# Reading a nanobody interface one substitution at a time

The target is a DUF3168 domain-containing protein from Neisseriales.

Target sequence: MIEPTLVATFGPLVGGRVFADFAPAGTPLPFATYQQVGGRPVSFLEGAPASKKHARFQINVWSTSRQEAMTIIRLIEDLAVQVPLLGEIEGGAVALYDEAADRRGAMQDFSFWFDA

Starting nanobody sequence: EVQLVESGGGVVQPGGSLRLSCAASGFISIFLTDYWYRQAAGIERELIASITLGGMTSYVDSVKGRFTISRDNSENTMYLQMNSLRAEDTGLYYCAKVVAVFNPSRGYSVTLETVWGQGTLVTVSS

Predicted starting complex, target first:
């Protein structure tokens, strides 16, 4: 399972506030969310399951500050490609704005290989 | 290596004020969240205040309205202004910082570290 490793790796950037899908109402800023948005198992042998799985995740960082959101997502990018995650970057960070909550987001996708 | 040094502790009467400082030295790539903790005798170290890179502050209920955390990033220094001090505020006060440290060697990497100071003693007594 890759999700515990994501939480452990990114947690220090956001005070441990890393959540699947969305954060609970009232969660202090900053926080991060992750959501699997793709990826597929890859079989290296016809008829046999691959020993590795592949998943694509969207990561969102939310803050009151544009600078903080972008700083955190760029650190996430750096951490995502090194041990223990050894993932791949699936495009550049995208700035977001949530008008209803008056907060700034940064969104970026990464993919990871992990043991089933 | 990042090092933190607290200062500003001392003996003060109830109702008095102190301003603690936490100065960082050494390599500092990026500041993230800064913290103040305190430890009274016989009690676990307690988080009392934090300030994020974006400037959001948080306080434990027992110090809200009396303590103010602030940071001067240009001087790599964090502060804790303590007003209306009480006997129960007596303890050893620690600063801590979460920092990102970049290794520029081949295979460039980043490490996240929490760095602690050694503490400064605050005594509130008449």
């Amino acid at each position: 399972m890759i999700e515990p490793t994501l939480v452990a790796t990114f947690g220090p950037l956001v005070g441990g506030r890393v959540f699947a899908d969305f954060a609970p109402a009232g969660t202090p800023l900053p926080f991060a969310t992750y959501q699997q948005v793709g990826g597929r198992p890859v079989s290296f042998l016809e008829g046999a399951p691959a020993s590795k799985k592949h998943a694509r995740f969207q990561i969102n960082v939310w803050s009151t500050s544009r600078q903080e959101a972008m700083t955190i997502i760029r650190l996430i990018e750096d951490l995502a490609v090194q041990v223990p995650l050894l993932g791949e970057i699936e495009g550049g960070a995208v700035a977001l704005y949530d008008e209803a909550a008056d907060r700034r987001g940064a969104m970026q996708d990464f993919s990871f290989w992990f043991d089933a | 290596e990042v090092q933190l040094v607290e200062s500003g502790g001392g003996v003060v009467q109830p109702g008095g004020s102190l301003r603690l400082s936490c100065a960082a030295s050494g390599f500092i790539s990026i500041f993230l969240t800064d913290y103040w903790y305190r430890q009274a005798a016989g009690i676990e170290r307690e988080l009392i205040a934090s300030i994020t890179l974006g400037g959001m502050t948080s306080y434990v209920d027992s110090v809200k309205g009396r303590f103010t955390i602030s940071r001067d990033n240009s001087e790599n220094t964090m502060y804790l202004q303590m007003n209306s001090l009480r006997a129960e505020d007596t303890g050893l006060y620690y600063c801590a910082k979460v920092v990102a440290v970049f290794n520029p060697s081949r295979g460039y990497s980043v490490t996240l570290e929490t760095v602690w100071g050694q503490g400064t003693l605050v005594t509130v007594s008449s």

All structures and binding effects described here are computed predictions, not experimental measurements.

## The CDR2 and CDR3 loops

The first design puts alanine in place of Gly54, in the nanobody's CDR2 loop (numbering is sequential along each chain, with no antibody scheme). Its predicted affinity is lower than that of the starting sequence, which remains the template, meaning the best design so far and the one that receives the next substitution. Neither version is placed on the target with confidence, so contacts cannot explain the difference. In general, alanine adds a methyl group and narrows the range of shapes the backbone can take.

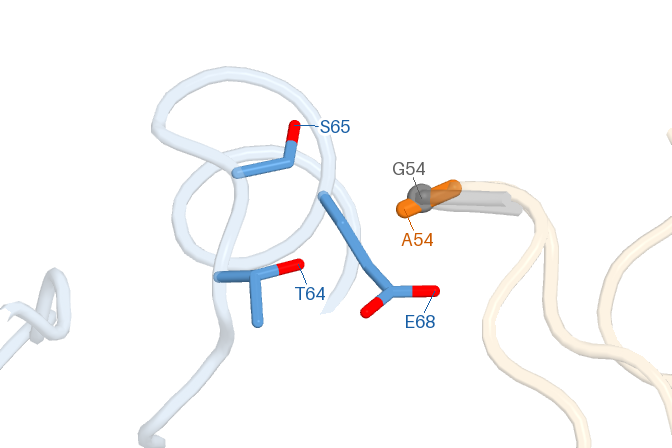
Alanine in place of Gly54, with the old side chain in gray, the new one in orange and target residues Thr64, Ser65 and Glu68 in blue. Only one of the repeated predictions is pictured each time, with dashes for its possible hydrogen bonds; some don't hold up in repeat predictions, and the text doesn't count them.

With valine in place of Met56, also in CDR2, the nanobody is less likely to bind, by the model. A long, flexible side chain becomes a short, branched one. Again there is no reliable complex before or after, so the cause stays open and methionine is kept.

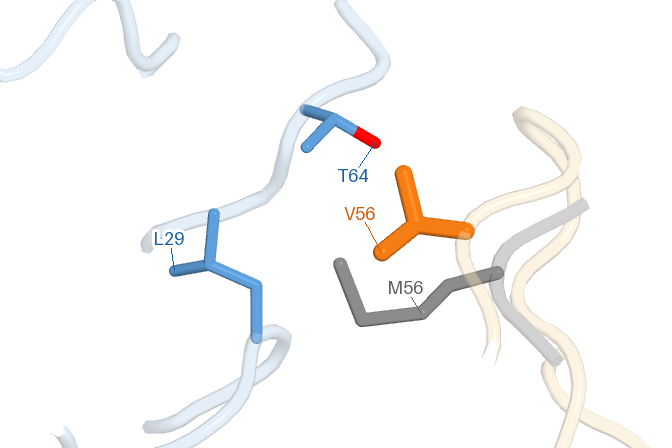
Valine in place of Met56, shown with target residues Leu29 and Thr64.

In CDR3, asparagine in place of Phe102 lowers predicted affinity. Exchanging an aromatic ring for a small amide removes nonpolar surface, but with both versions uncertainly positioned, the loss cannot be tied to a contact. The starting sequence is still the template.

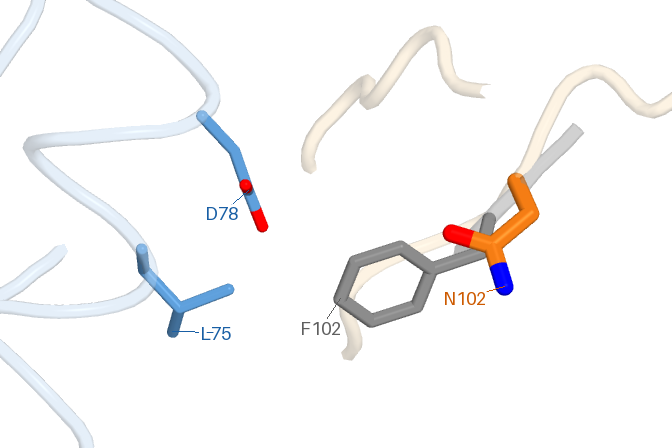
Asparagine in place of Phe102, shown with target residues Leu75 and Asp78.

## Position 33 in CDR1 and position 54 in CDR2

Isoleucine in place of Thr33, in CDR1, makes the nanobody far more likely to bind, by the model. The complex now has a well-defined arrangement, in which Ile33 rests against Val14 in a target helix. Both threonine and isoleucine branch at the beta carbon, but isoleucine is longer and has no hydroxyl. Its extra hydrocarbon probably lets it reach the valine and bury nonpolar surface. This design becomes the template.

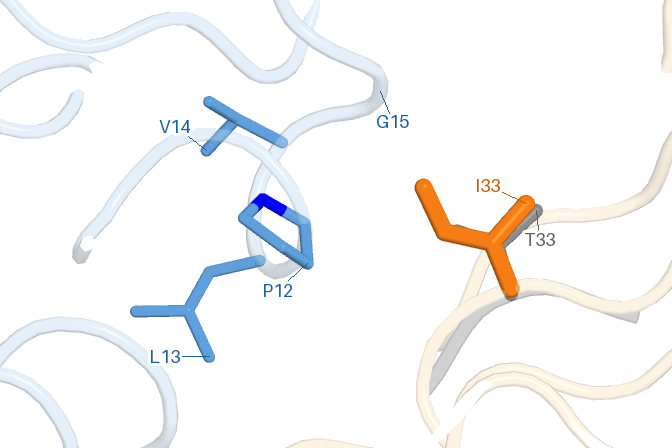
Isoleucine in place of Thr33, with the target stretch from Pro12 to Gly15.

The next design has asparagine in place of Gly54, and its predicted affinity is much lower. In the template, this CDR2 glycine makes a backbone hydrogen bond to the target's Glu68; with asparagine, the model no longer settles on a binding mode. Asparagine tolerates some of the unusual backbone angles that glycine adopts, so crowding may be the better explanation. A side chain here could keep the backbone from approaching the target. Glycine stays.

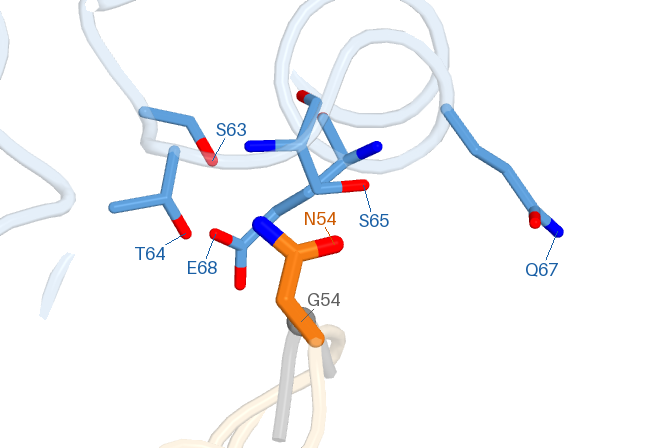
Asparagine in place of Gly54, laid onto the template's pose beside target residues including Thr64, Ser65 and Glu68.

Proline in place of Ile33 sharply lowers predicted affinity. The contact with the target's Val14 disappears, along with any dependable placement of the nanobody. Although proline is largely nonpolar, its side chain curls back onto the backbone, shortening its reach, removing the amide hydrogen and restricting the loop's shape. Any of these could unsettle CDR1, and the template keeps Ile33.

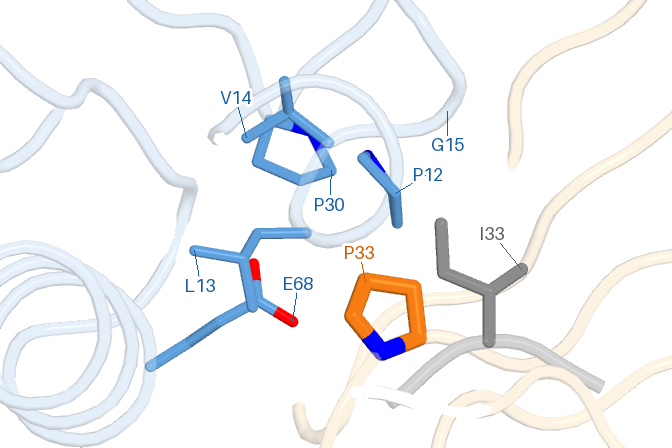
Proline in place of Ile33, with target residues Pro12 to Gly15, Pro30 and Glu68.

## Position 101 in CDR3 and position 53 in CDR2

A design with threonine in place of Val101, in CDR3, is more likely to bind, by the model. Neither residue holds a consistent contact with the target, so the interface offers no direct explanation. The two are nearly the same shape, and a hydroxyl may suit a solvent-facing position or help organize the loop, though that is conjecture. Thr101 joins Ile33 in the template.

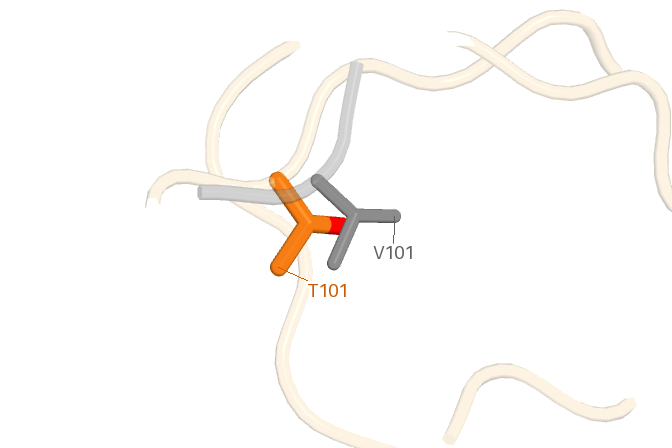
Threonine in place of Val101, with no target residue near enough to draw.

Phenylalanine in place of Leu53, in CDR2, leaves predicted affinity about the same. Leucine lies against Glu68 and Thr71 on a target helix and makes a backbone hydrogen bond to that glutamate. Phenylalanine preserves all of this and also reaches the target's Gln67. The site seems to have room for either large nonpolar side chain, and touching more of the target brings no evident benefit. The template retains leucine.

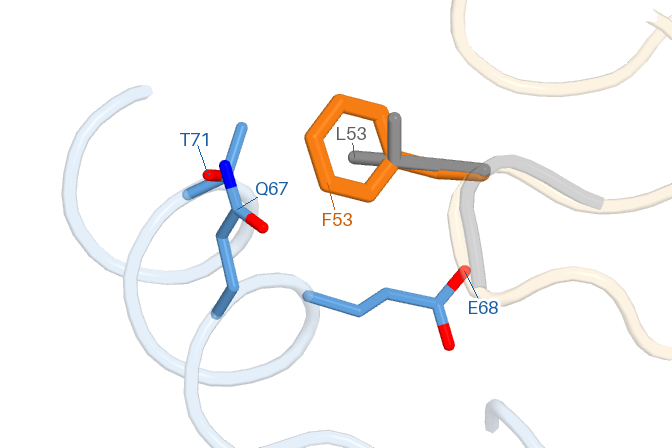
Phenylalanine in place of Leu53, with target residues Gln67, Glu68 and Thr71.

## The target surface from Pro12 to Arg17

Putting threonine back in place of Ile33, now with Thr101 present, gives a much lower predicted affinity. Isoleucine meets the target's Val14, whereas threonine finds no lasting partner. The advantage of isoleucine therefore holds with either residue at nanobody position 101, and the template is unchanged.

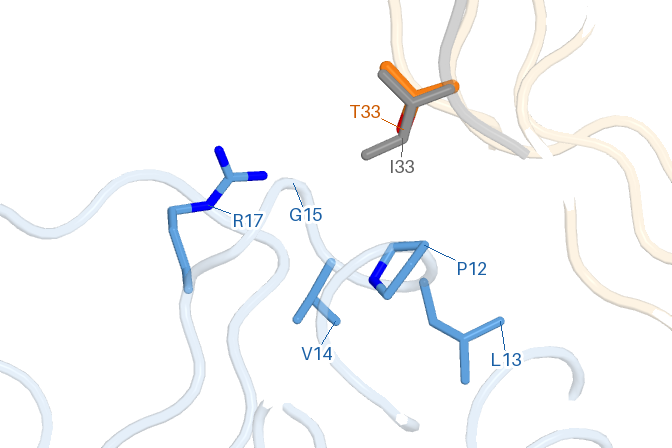
Threonine in place of Ile33, with target residues Pro12 to Gly15 and Arg17.

With alanine in place of Ile33, the nanobody is far less likely to bind, by the model. Alanine loses the packing against the target's Val14 and gains nothing stable in return. Since it has no hydroxyl, polarity alone is unlikely to account for threonine's result. A simpler reading is that both side chains are too short to span the gap, and Ile33 stays.

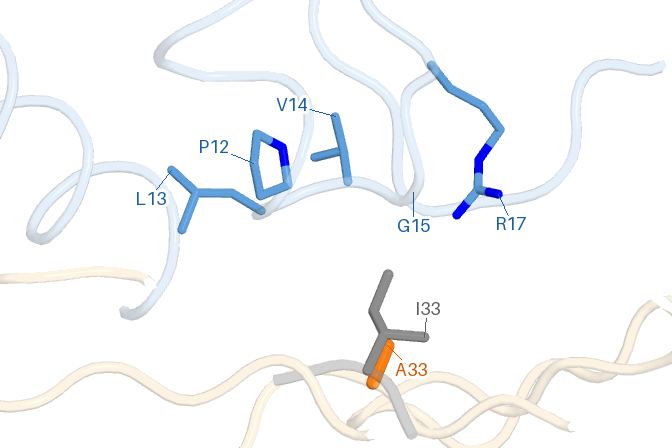
Alanine in place of Ile33, with target residues Pro12 to Gly15 and Arg17.

Near the start of CDR3, alanine in place of Val98 causes a large drop in predicted affinity. Valine sits against the nonpolar ring of the target's Pro12, which alanine only grazes. There is also a loss elsewhere: Leu32, in the nanobody's CDR1, no longer packs against the target's Leu75. Valine probably fills space beside the proline and may also help seat the neighboring loop. It remains in the template.

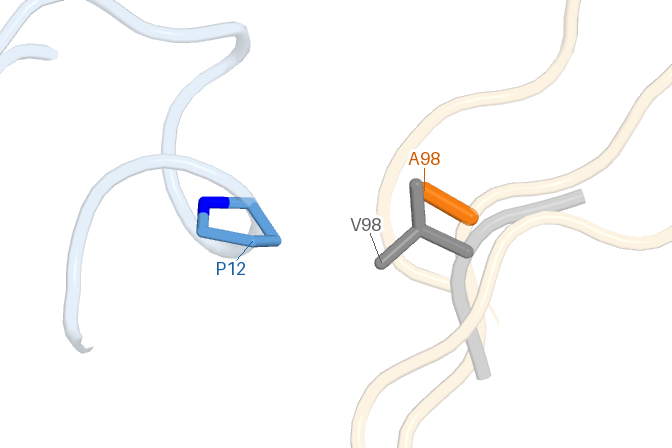
Alanine in place of Val98, shown with the target's Pro12.

Glutamate in place of Ile33 gives a design about as likely to bind as the template, by the model. The hydrophobic contact with the target's Val14 gives way to a salt bridge with Arg17, in the adjoining target loop. Glutamate is long enough to bring its negative charge to the positive arginine, and this apparently compensates for the lost packing.

Across the variants at nanobody position 33, the common requirement seems to be reaching a chemically compatible partner. Isoleucine and glutamate do so in different ways, while threonine, alanine and proline show no such contact. With no clear gain from glutamate, isoleucine is carried forward.

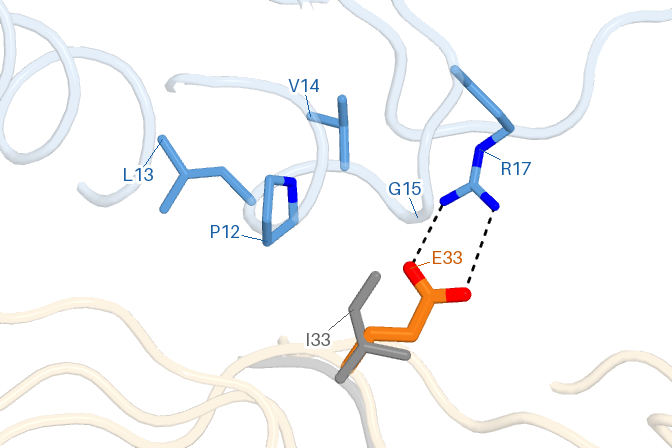
Glutamate in place of Ile33, with target residues Pro12 to Gly15 and Arg17.

## Position 28 in CDR1 and the approach to the target's Glu68

Predicted affinity is higher with glycine in place of Ile28, early in CDR1. Neither residue engages the target consistently, so contacts do not account for the gain. Glycine might let the loop relax into a more suitable shape, or removing a bulky side chain might ease packing within the nanobody. The template now carries Gly28, Ile33 and Thr101.

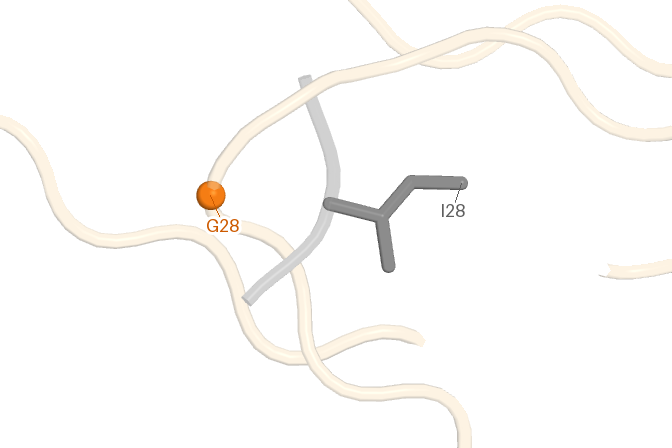
Glycine in place of Ile28, with the old nanobody laid onto the new pose and no target residue near enough to draw.

On this template, glutamate in place of Gly54 makes binding far less likely, by the model. Glycine provides the backbone hydrogen bond to the target's Glu68, while the variant cannot be positioned reliably. Repulsion between the two glutamates could contribute, but neutral alanine and asparagine also do worse than glycine. Lack of room for a side chain, or a need for glycine's backbone freedom, would fit all three results. Gly54 is retained.

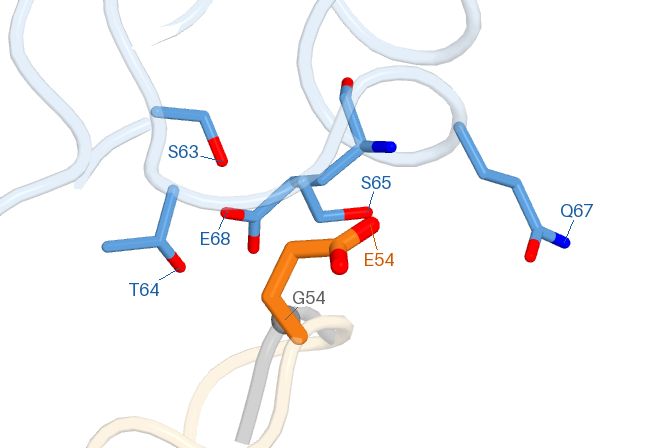
Glutamate in place of Gly54, laid onto the template's pose beside target residues including Thr64, Ser65 and Glu68.

## CDR3 against the target helices

Aspartate in place of Phe102 leads to much lower predicted affinity. In the template, the aromatic ring lies on Leu75 of a target helix; after the substitution, no convincing complex emerges. Aspartate offers little nonpolar surface to a leucine, and it would bring a negative charge near the target's Asp78. Because uncharged asparagine is also unfavorable in the starting sequence, loss of the ring is the likelier shared cause. The template keeps Phe102.

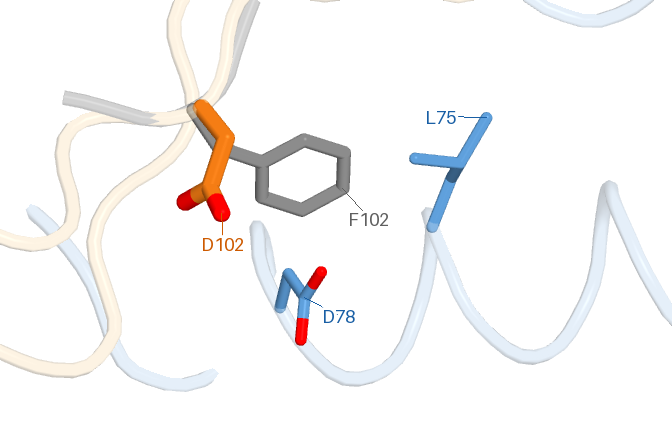
Aspartate in place of Phe102, shown with target residues Leu75 and Asp78.

Alanine in place of Val98 comes up again, this time alongside Gly28, and the design is far less likely to bind, by the model. As before, close packing against the target's Pro12 dwindles to a glancing touch. Seeing this on both templates supports the idea that a lone methyl group is too small for the space. Valine stays.

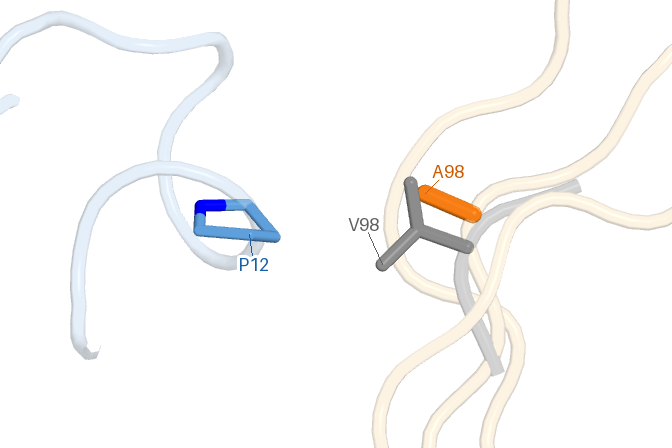
Alanine in place of Val98 on the Gly28 template, shown with the target's Pro12.

Farther along CDR3, lysine in place of Val110 lowers predicted affinity by a wide margin. Valine nestles against the target's Asp78 and Leu79 and makes a backbone hydrogen bond to Gln82, in a target loop. With lysine, the nanobody's position becomes uncertain. A salt bridge to the aspartate might look attractive on paper, but a nearby opposite charge does not guarantee one. A compact nonpolar side chain probably fits the leucine better and lets the backbone come close, so Val110 remains.

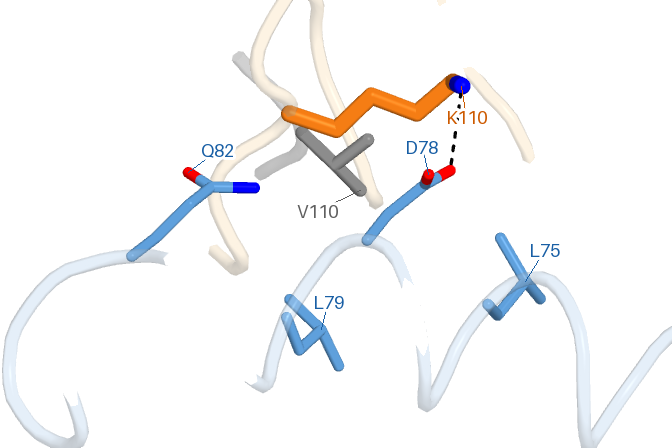
Lysine in place of Val110, with target residues Leu75, Asp78, Leu79 and Gln82.

With lysine in place of Val98, the model finds binding much less likely. Valine's contact with the target's Pro12 is lost, and the complex has no trustworthy arrangement. Lysine is long, and its charge is costly to remove from water. Taken with the alanine results, this suggests that the site needs moderate bulk and nonpolar character together. The substitution is not adopted.

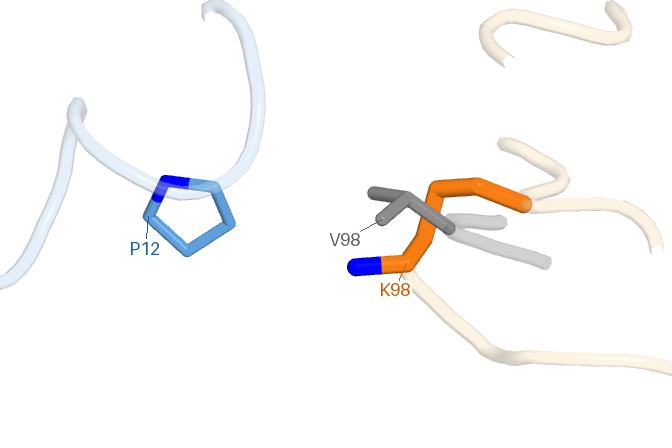
Lysine in place of Val98, shown with the target's Pro12.

## The whole interface

The best design overall has glycine in place of Ile28, isoleucine in place of Thr33 and threonine in place of Val101. Its predicted affinity is far higher than that of the starting nanobody, and its interface is modelled with confidence.

Final nanobody sequence: EVQLVESGGGVVQPGGSLRLSCAASGFGSIFLIDYWYRQAAGIERELIASITLGGMTSYVDSVKGRFTISRDNSENTMYLQMNSLRAEDTGLYYCAKVVATFNPSRGYSVTLETVWGQGTLVTVSS

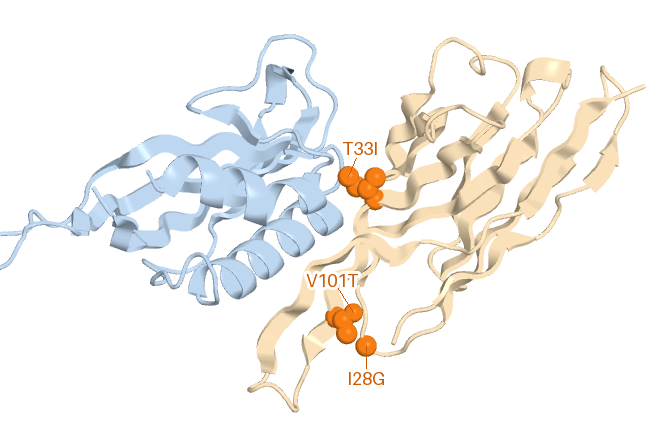
The whole complex, with the target in pale blue, the nanobody in pale orange and the substituted positions 28, 33 and 101 as orange spheres.

The predictions favor a mostly nonpolar binding surface laid across the target's helices. The nanobody's Ile30, Leu32, Ala100 and Phe102 gather around the target's Leu75, with Leu32 also reaching the target's Leu13. Nanobody Leu112 spans target residues Pro12, Leu13 and Leu79, and nanobody Thr52 meets the target's Pro30. Of these nanobody positions only 102 is varied, and there the aromatic ring is preferred to a small polar or acidic group. Elsewhere in CDR3, the model favors valine at 98, against the target's Pro12, and at 110, against the target's Asp78 and Leu79 with a backbone hydrogen bond to its Gln82.

In CDR1, position 33 does best with a side chain that reaches a partner, either isoleucine for the target's Val14 or glutamate for its Arg17. In CDR2, positions 53 and 54 make backbone hydrogen bonds to the target's Glu68, with leucine or phenylalanine accepted at 53 and glycine preferred at 54. The nanobody's Gly28 and Thr101 are favored too, though neither makes a persistent target contact.

The choices to avoid in the nanobody, according to the predictions, are a side chain at 54, a short residue or proline at 33, a small polar or acidic residue at 102, alanine at 98, and lysine at either 98 or 110.